Biochemist: The target is an HPt domain-containing protein from Cellvibrionales: MNDVLVKPFSAVDLRRILLNYVNVDPGESHVSNELALINDDTLITIARINAESGMDLVDQVVSLFEQQVPGFINELEMATREQNAGDTRRISHAFKSSAINIGAHVLGQRLATIEAAARDNQASLSSDEMDELASLVRDSLRQLLASYTRIRSELASGG

The starting design is a 90-residue minibinder: SSRRRRSKIAVLFQLLQVLFRQFPGAFSEERKILDEVQDKVFDDDDDDDDDDEDIEEELKEIIDDLSESSKQYPPKVKKFIKVLRKLIKQ

Modelled complex:
């Protein structure tokens, strides 16, 4: 059989990406009193379907989202600079889908608002709106990592 | 229940997107179908349980097609498709 498999995300690659994110925040596990940005039902279900392969799938799902985010942000920044509402609509639509699929429902709702403004009003983001979106993305990624860590800990302890 | 079905749908979308990303040229028709189904889920008012039942059936059709073709795929992909089949049966 010809090898047509593109190498998927590895645990090493995922750890490198997450270490960069974790090193931005001070201290360990001090995200108390934050608005819940991640619904982790999807990740929990994936992790528990097949315990031996479930964490590999969770790693791949989280890694896929984290790898997509910089591209989405860069494209939205470019569309904003060019005042290109068509690109703003297309990019926010795709980013919204990725956010909702990972459980980042607050981020998904913000992107739906941006998409609607681009579609209905030919609007792009202001500089302040772009800054707010970037902050929400960082906070959502931080909570996603926390969810991943919690899920891994629970499976290791046997429930 | 509609909440259990909605959660199942979200998991299936995520896993199918992971699979399709790993083989970007191999699943173009299935990817197109998945995109159309996803638009229905996220563009609707969400109060209609009949739509969720239709969505689940469309996802089942995609997974059945993948299963029929699975013999030609590497073992890791076959295992992934088995996970999808197990999930859709719940």
């Amino acid at each position: 059989m010809n090898d047509v498999l593109v190498k998927p995300f590895s645990a090493v690659d995922l750890r490198r990406i997450l270490l960069n994110y974790v090193n931005v925040d001070p201290g360990e596990s001090h995200v108390s009193n934050e608005l819940a940005l991640i619904n982790d039902d999807t990740l929990i279900t994936i992790a528990r379907i097949n315990a031996e392969s479930g964490m590999d799938l969770v790693d791949q799902v989280v890694s896929l989202f984290e790898q997509q985010v910089p591209g989405f942000i860069n494209e939205l920044e470019m569309a904003t600079r060019e005042q290109n509402a068509g690109d703003t609509r297309r990019i926010s639509h795709a980013f919204k889908s990725s956010a909702i699929n990972i459980g980042a429902h607050v981020l998904g709702q913000r992107l739906a608002t941006i998409e609607a403004a681009a579609r209905d009003n030919q609007a792009s983001l202001s500089s302040d709106e772009m800054d707010e979106l970037a902050s929400l993305v960082r906070d959502s990624l931080r909570q996603l990592l926390a969810s991943y860590t919690r899920i891994r800990s629970e499976l290791a302890s046997g429930g | 229940s509609s909440r259990r079905r909605r959660s199942k749908i979200a998991v299936l979308f995520q896993l199918l997107q992971v699979l399709f990303r790993q083989f970007p040229g191999a699943f173009s028709e299935e990817r197109k179908i998945l995109d159309e189904v996803q638009d229905k889920v996220f563009d609707d008012d969400d109060d209609d349980d009949d739509d969720d039942e239709d969505i689940e059936e469309e996802l089942k059709e995609i997974i059945d097609d993948l299963s029929e073709s699975s013999k030609q795929y590497p073992p890791k992909v076959k295992k992934f498709i088995k996970v999808l089949r197990k999930l859709i049966k719940q």

How does it sit?

Structural biologist: The structures and binding effects here all come from computation, not experiment. Binder helix 1 runs across target Ile46, Val61, Leu64 and Asn101, while helix 4 meets target Ile49 and Leu57. Helix 2 and the loop carrying binder Phe42 reach target Ser97 and Ile100. Each trial edits the template, meaning the best design up to that point.

Biochemist: Does the V83A variant, edited in helix 4, lose affinity for the target?

Structural biologist: Yes, affinity is predicted to fall. Binder Val83 rests against target Ile49, and with alanine the complex cannot be placed reliably. Trimming a hydrophobic contact may be the cause, but there is no trustworthy structure to check.

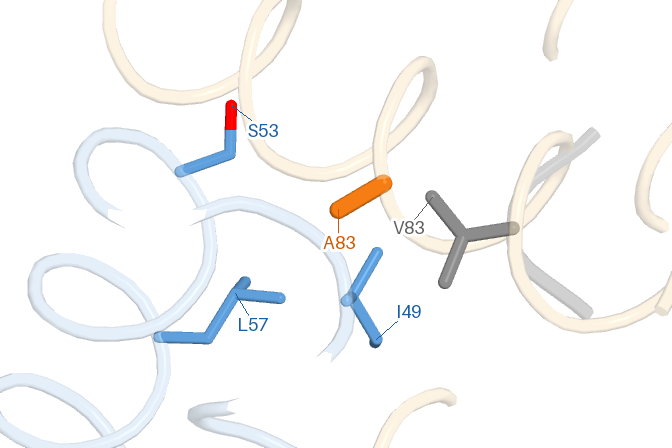
V83A near target Ile49, Ser53 and Leu57, with the old side chain gray, the new one orange and target residues blue. Dashes in these pictures mark polar contacts in a single prediction; only those that persist from model to model count as bonds in the text.

Biochemist: Gain, loss or no change from R3Y with S7V, both in helix 1?

Structural biologist: A large predicted gain, and this becomes the template. Binder Arg3 forms a salt bridge with target Asp41; Tyr3 instead lies against that residue and hydrogen-bonds to it and to target Asn39. Ser7 has no lasting contact, whereas Val7 also meets Asp41. Elsewhere, binder Lys86 gains a salt bridge to target Glu52. Closer packing around Asp41 plausibly helps, though neither edit can be credited alone.

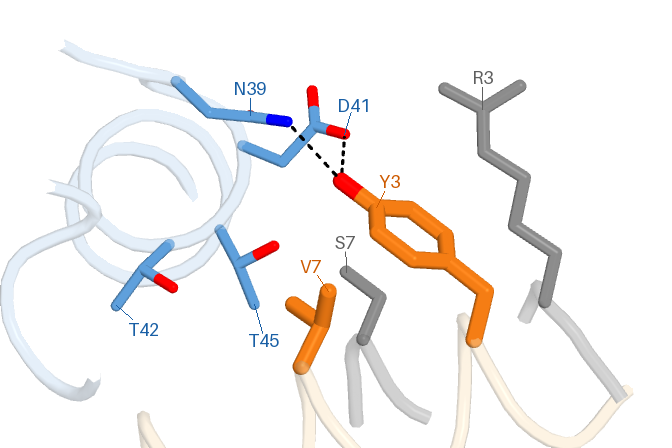
R3Y and S7V beside target Asn39, Asp41, Thr42 and Thr45.

Biochemist: How would F13V with V18L, also in helix 1, change engagement with the target?

Structural biologist: It is predicted to weaken it greatly. In the template, binder Phe13 grazes target Asn101, and Val18 sits against target Gln60 and Val61. The variant has no dependable pose. Leucine may crowd that spot, but losing the aromatic ring could also matter.

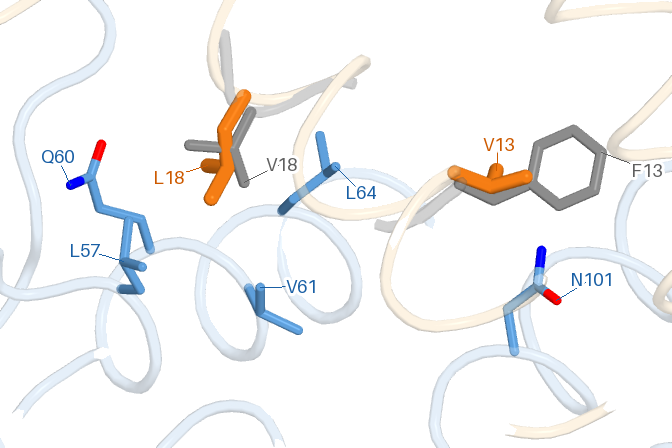
V18L and F13V overlaid on the template's pose, with target Leu57, Gln60, Val61, Leu64 and Asn101.

Biochemist: Give a verdict on V18Y with K86R: tighter, looser or the same binding?

Structural biologist: Much looser, by prediction. The edits replace binder Val18, against target Gln60 and Val61, and helix 4's Lys86, paired with target Glu52. Again no credible arrangement emerges. Arginine keeps the positive charge, so I suspect the bulk at position 18, although neither enlargement there comes alone.

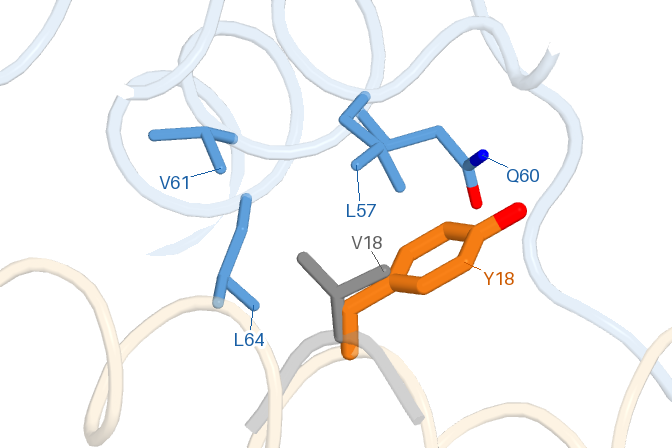
V18Y overlaid on the template's pose, with target Leu57, Gln60, Val61 and Leu64.

Biochemist: Claim: the variant with R21F in helix 1 and Q38K in helix 2 binds about as well as the template. True or false?

Structural biologist: False; it is expected to bind worse. Binder position 21 touches target Leu64 as either arginine or phenylalanine, and position 38 touches target Ser97 as either glutamine or lysine. With the partners unchanged, the contacts don't explain the drop.

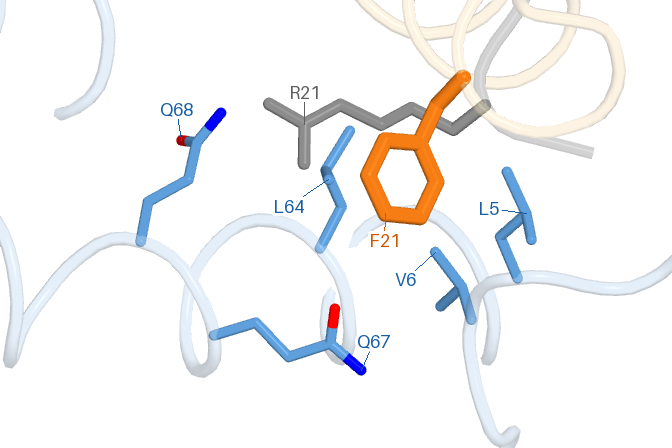
R21F with target Leu5, Val6, Leu64, Gln67 and Gln68.

Biochemist: Does V7R cost the binder affinity?

Structural biologist: Yes, in the prediction it does. Binder Val7 leans on target Asp41, and arginine keeps that contact while adding a salt bridge. Pairing charges at an exposed site may not repay the cost of displacing water and restraining a long side chain. Val7 stays.

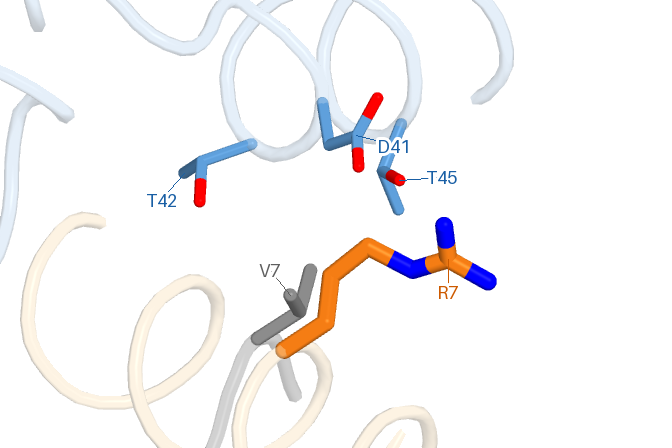
V7R beside target Asp41, Thr42 and Thr45.

Biochemist: Gain, loss or no change from L15I in helix 1 with L87K in helix 4?

Structural biologist: A predicted loss. Binder Ile15 meets target Ile46 and Leu57, just as leucine does. Lys87 retains leucine's contact with target Ile49 and pairs with target Glu52, but binder Lys86 loses its own bridge there, so the charge pair merely changes hands. Helix 4 picks up some packing, while binder Tyr3 stops lying against target Asp41 and Lys79 loses a hydrogen bond to the backbone of target Ser53. The blame can't be divided between the edits.

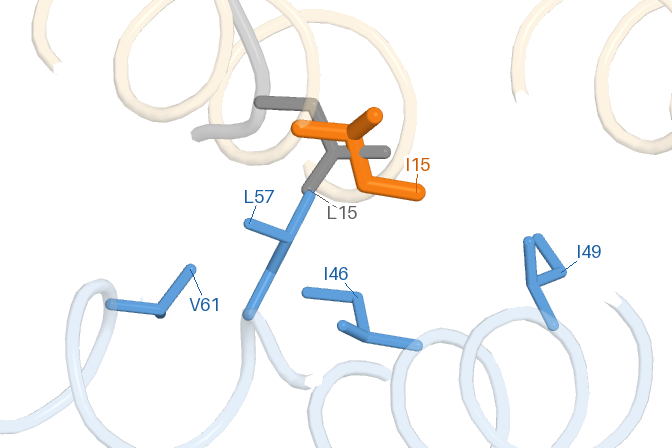
L15I among target Ile46, Ile49, Leu57 and Val61.

Biochemist: How would R6N in helix 1 with D39H in helix 2 change engagement?

Structural biologist: It weakens the modelled engagement. Binder position 6 has no persistent target contact either way. His39 lies against target His93, which Asp39 only brushes, and binder Val83 gains contact with target Ile49. Those additions don't account for a loss. Asparagine favors helices less than arginine does, which might contribute.

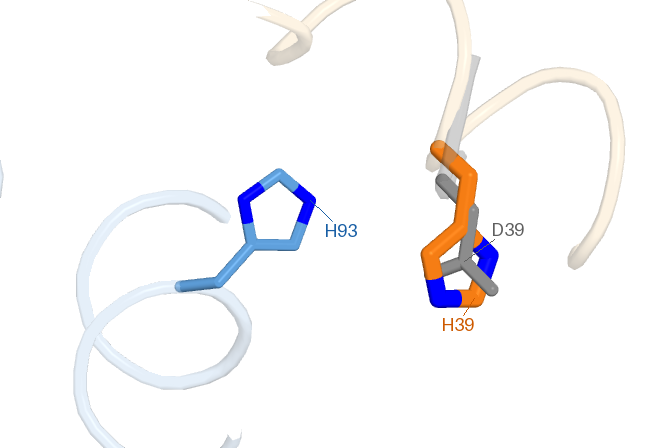
D39H next to target His93.

Biochemist: Your verdict on L15A: tighter, looser or the same?

Structural biologist: Tighter, as computed, and it becomes the template. Binder Leu15 contacts target Ile46 and Leu57, whereas alanine only skims Leu57. Its neighbors move in: Gln14 reaches target Ile46, Val18 trades target Val61 for Leu57, and Lys76 hydrogen-bonds to the backbone of target Gly54. Binder Gln22 and Lys79 lose their hydrogen bonds to the target. I infer that a small residue lets helix 1 settle more comfortably, even on a hydrophobic patch.

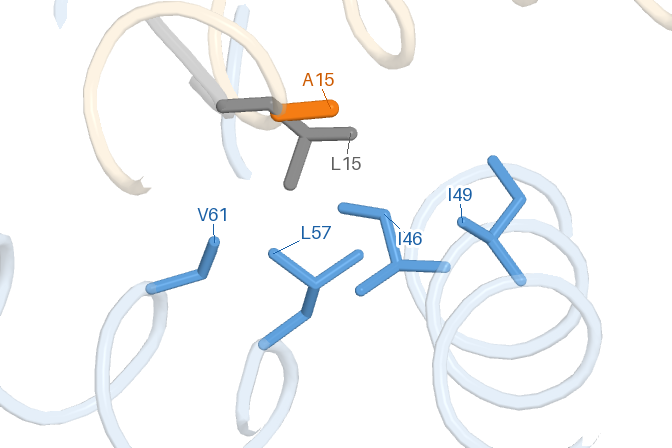
L15A among target Ile46, Ile49, Leu57 and Val61.

Biochemist: Claim: the F13N variant and the template bind about equally. True or false?

Structural biologist: False; the variant is predicted to bind worse. In this template binder Phe13 rests on target Asn101, which asparagine hardly reaches. Neighboring Gln14 also loses its hydrogen bond to that residue's backbone. The ring may therefore help hold this stretch of helix in position.

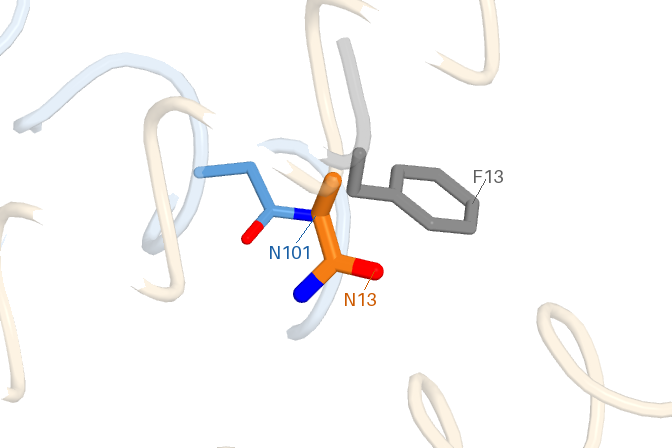
F13N beside target Asn101.

Biochemist: Does the Q22R variant, edited in helix 1, lose affinity?

Structural biologist: Yes, computed affinity drops. Binder Gln22 makes only glancing contact with target Met55, Asp56 and Gln60. Arginine settles against Met55 but forms no salt bridge with Asp56. Meanwhile binder Gln14 leaves target Ile46 and Phe42 leaves target Ile100, perhaps outweighing the local gain.

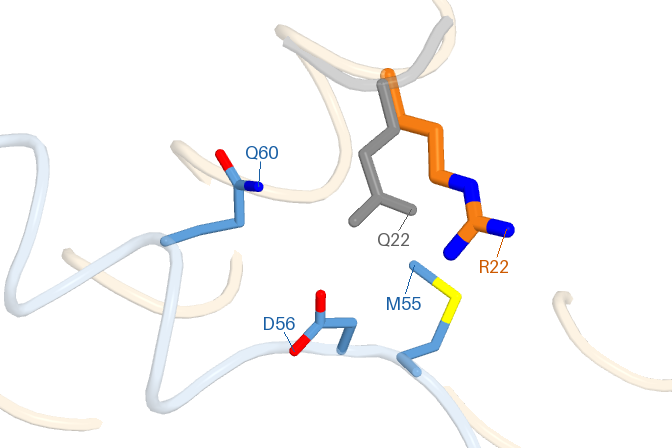
Q22R near target Met55, Asp56 and Gln60.

Biochemist: Gain, loss or no change from F42Y with K86Y?

Structural biologist: A large predicted loss. Binder Phe42 lies against target Ser97, Ile100 and Asn101. Tyrosine keeps the Ile100 contact and hydrogen-bonds to Asn101, while a backbone hydrogen bond moves from target His93 to Lys96. Tyr86 scarcely reaches target Glu52, so the salt bridge is gone, and binder Lys76 lets go of target Gly54. Despite some new hydrophobic contacts, losing those polar anchors on helix 4 could be costly, though the loop edit may share responsibility.

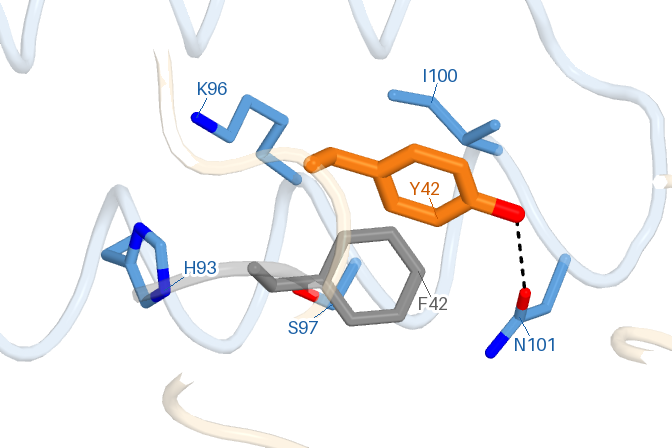
F42Y with target His93, Lys96, Ser97, Ile100 and Asn101.

Biochemist: How would Q22Y with V83A change engagement?

Structural biologist: It strengthens the predicted engagement, and both edits enter the template. Where binder Gln22 makes only light contact, tyrosine nestles against target Leu5, Val6, Lys7, Pro8 and Met55 and hydrogen-bonds to the backbone of Asp56. A broad ring with a polar tip suits this meeting of loops. Binder Arg21 also reaches target Phe9, though Gln14 leaves target Ile46. Ala83 keeps valine's contacts with target Ile49 and Glu52 but gives up Ser53. Since V83A alone fares worse in the starting design, tyrosine is the likelier contributor, but it isn't tested separately.

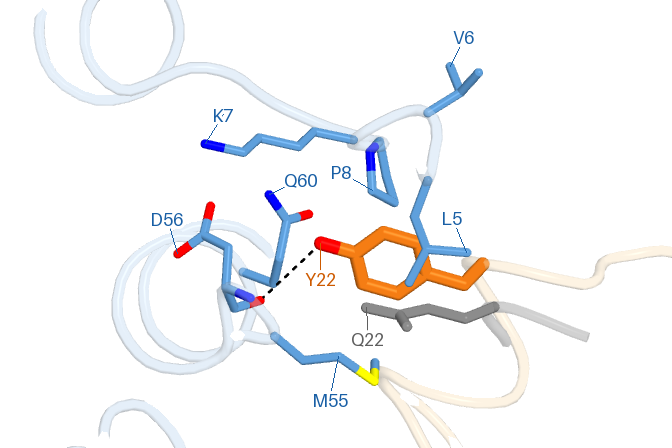
Q22Y with target Leu5, Val6, Lys7, Pro8, Met55, Asp56 and Gln60.

Biochemist: Tighter, looser or the same with Q17F and Y22S, both in helix 1?

Structural biologist: Far looser, according to the prediction. Binder Gln17 only brushes target Leu64, while Tyr22 spans the target's N-terminal segment and the loop around Met55. The variant's placement is too uncertain to read. Serine is too short to fill the ring's space, a plausible cause, though Phe17 could also interfere.

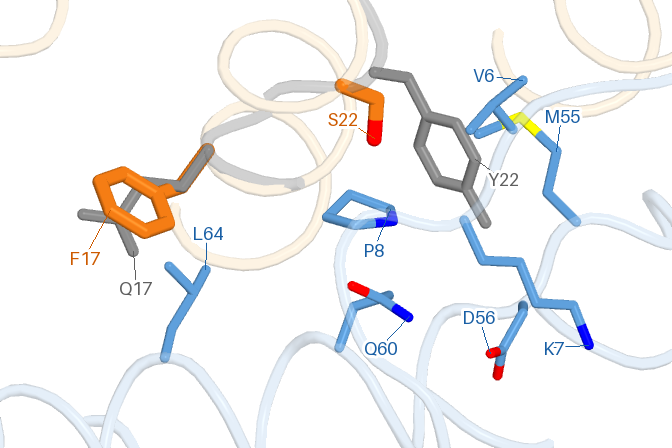
Y22S and Q17F overlaid on the template's pose, with target Val6, Lys7, Pro8, Met55, Asp56, Gln60 and Leu64.

Biochemist: Claim: the variant with V11A in helix 1 and F42A in the loop binds about as well as the template. True or false?

Structural biologist: False; its modelled binding is much worse. Binder Val11 fits against target Thr42, Thr45 and Ile46, and alanine retains only Thr45. Binder Phe42 is only lightly engaged in this template, and Ala42 touches target His93 and makes a backbone hydrogen bond with Lys96. Some contacts form elsewhere, but binder Tyr22 loses target Pro8 and its bond to Asp56, and Arg21 loses target Phe9. A gap at position 11 may unsettle helix 1, though that edit isn't isolated.

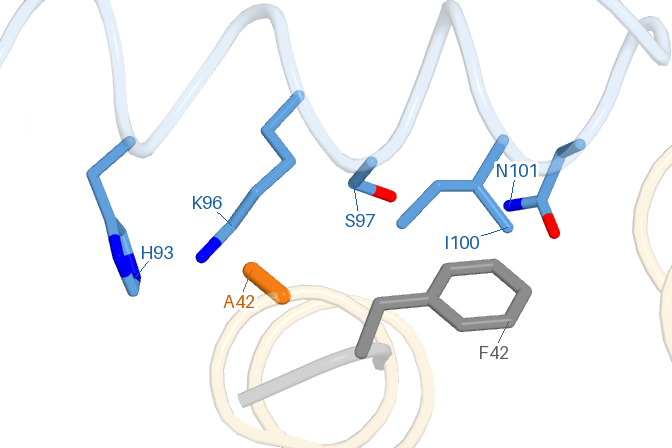
F42A with target His93, Lys96, Ser97, Ile100 and Asn101.

Biochemist: Does the variant with Q14L in helix 1 and F80W in helix 4 lose affinity?

Structural biologist: Yes, a loss is predicted. Binder Gln14 touches target Val61 and Asn101 and hydrogen-bonds to the latter's backbone. Leucine keeps the packing and adds target Ile102, but its side chain cannot make that bond. Binder Phe80 sits among target Ile49, Ser53, Met55 and Leu57; tryptophan abandons Ile49 and Met55, meets Asp56 and bonds to the Ser53 backbone. The binder shifts, gaining a salt bridge from Lys79 to target Glu52 but pulling Arg21 and Tyr22 partly away from the target's N-terminal segment. Either edit could be responsible.

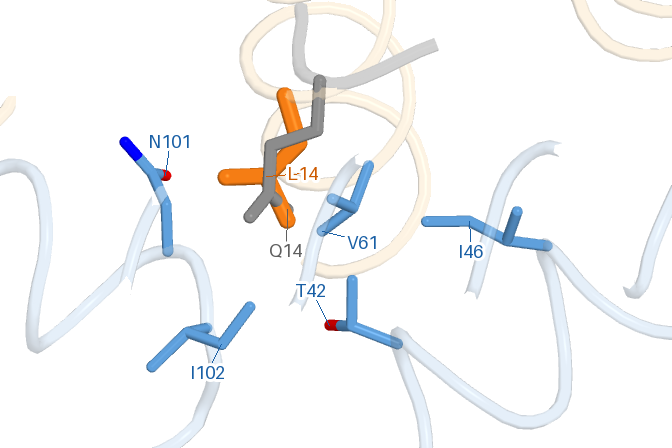
Q14L with target Thr42, Ile46, Val61, Asn101 and Ile102.

Biochemist: Gain, loss or no change from Q14D?

Structural biologist: A large loss in computed affinity. Binder Asp14 touches target Ile46, Val61 and Asn101, but lacks glutamine's amide to donate a hydrogen bond to the Asn101 backbone. It also puts a charge beside hydrophobic residues, which probably adds a penalty. Farther along, binder Arg21 loses target Phe9, and Tyr22 loses target Lys7 and Pro8.

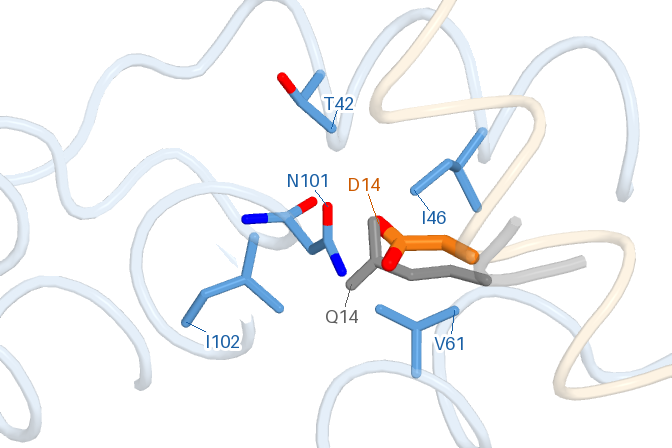
Q14D with target Thr42, Ile46, Val61, Asn101 and Ile102.

Biochemist: How would A10N, in helix 1, change engagement?

Structural biologist: It is expected to weaken it sharply. Binder Ala10 sits against target Asn101, while asparagine only grazes target Thr42, Ile100 and Asn101. Binder Arg21 again loses target Phe9, and Tyr22 loses target Lys7 and its bond to Asp56. A larger, polar side chain seems to disturb the seating of the whole helix.

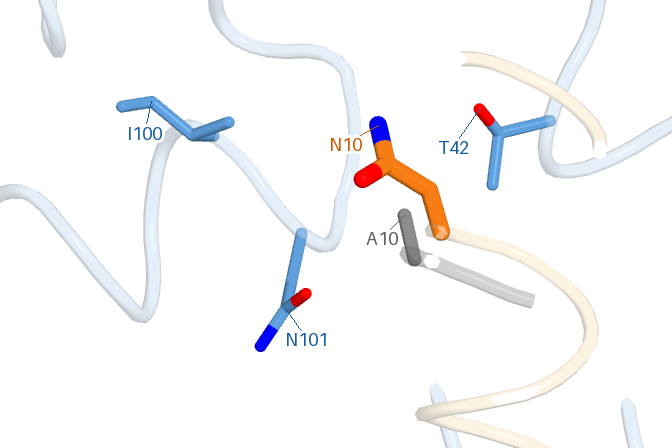
A10N near target Thr42, Ile100 and Asn101.

Biochemist: Which design is best overall?

Structural biologist: The one carrying R3Y, S7V, L15A, Q22Y and V83A. It has a confidently modelled interface and is predicted to bind far better than the start: SSYRRRVKIAVLFQALQVLFRYFPGAFSEERKILDEVQDKVFDDDDDDDDDDEDIEEELKEIIDDLSESSKQYPPKVKKFIKALRKLIKQ

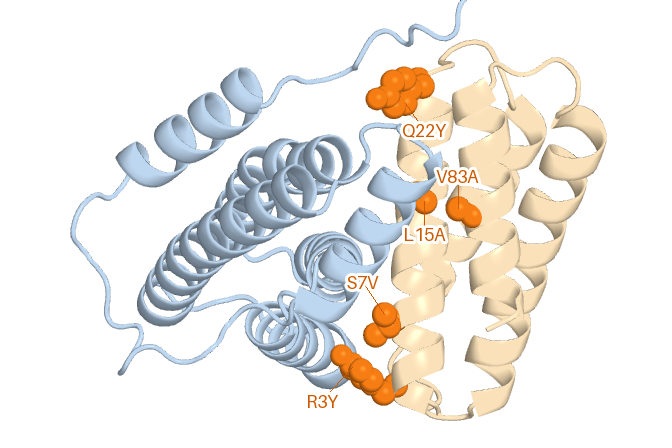
The final complex, with the target pale blue, the binder pale orange and side chains that differ from the start as orange spheres.

Biochemist: What does this target want from a binder?

Structural biologist: The predictions favor a closely seated helix 1, supported by helix 4. At one end, binder Tyr3 and Val7 cover target Asp41; at the other, Tyr22 offers a ring and a hydroxyl to the loops around target Pro8 and Asp56. Between them, the preference is for small alanines at binder positions 10 and 15, an aromatic at 13, and a neutral hydrogen-bond donor, Gln14, facing the backbone of target Asn101. Compact valines at 11 and 18 look worth keeping, as do Phe80 against target Ile49 and Leu57 and the positive Lys86 opposite target Glu52, though that evidence comes from paired edits.

The predictions argue against arginine at binder position 7 or 22, a negative charge at 14, asparagine at 10 or 13, and probably extra bulk at 18. A new salt bridge or local contact is no guarantee of better predicted binding, especially when it loosens contacts elsewhere.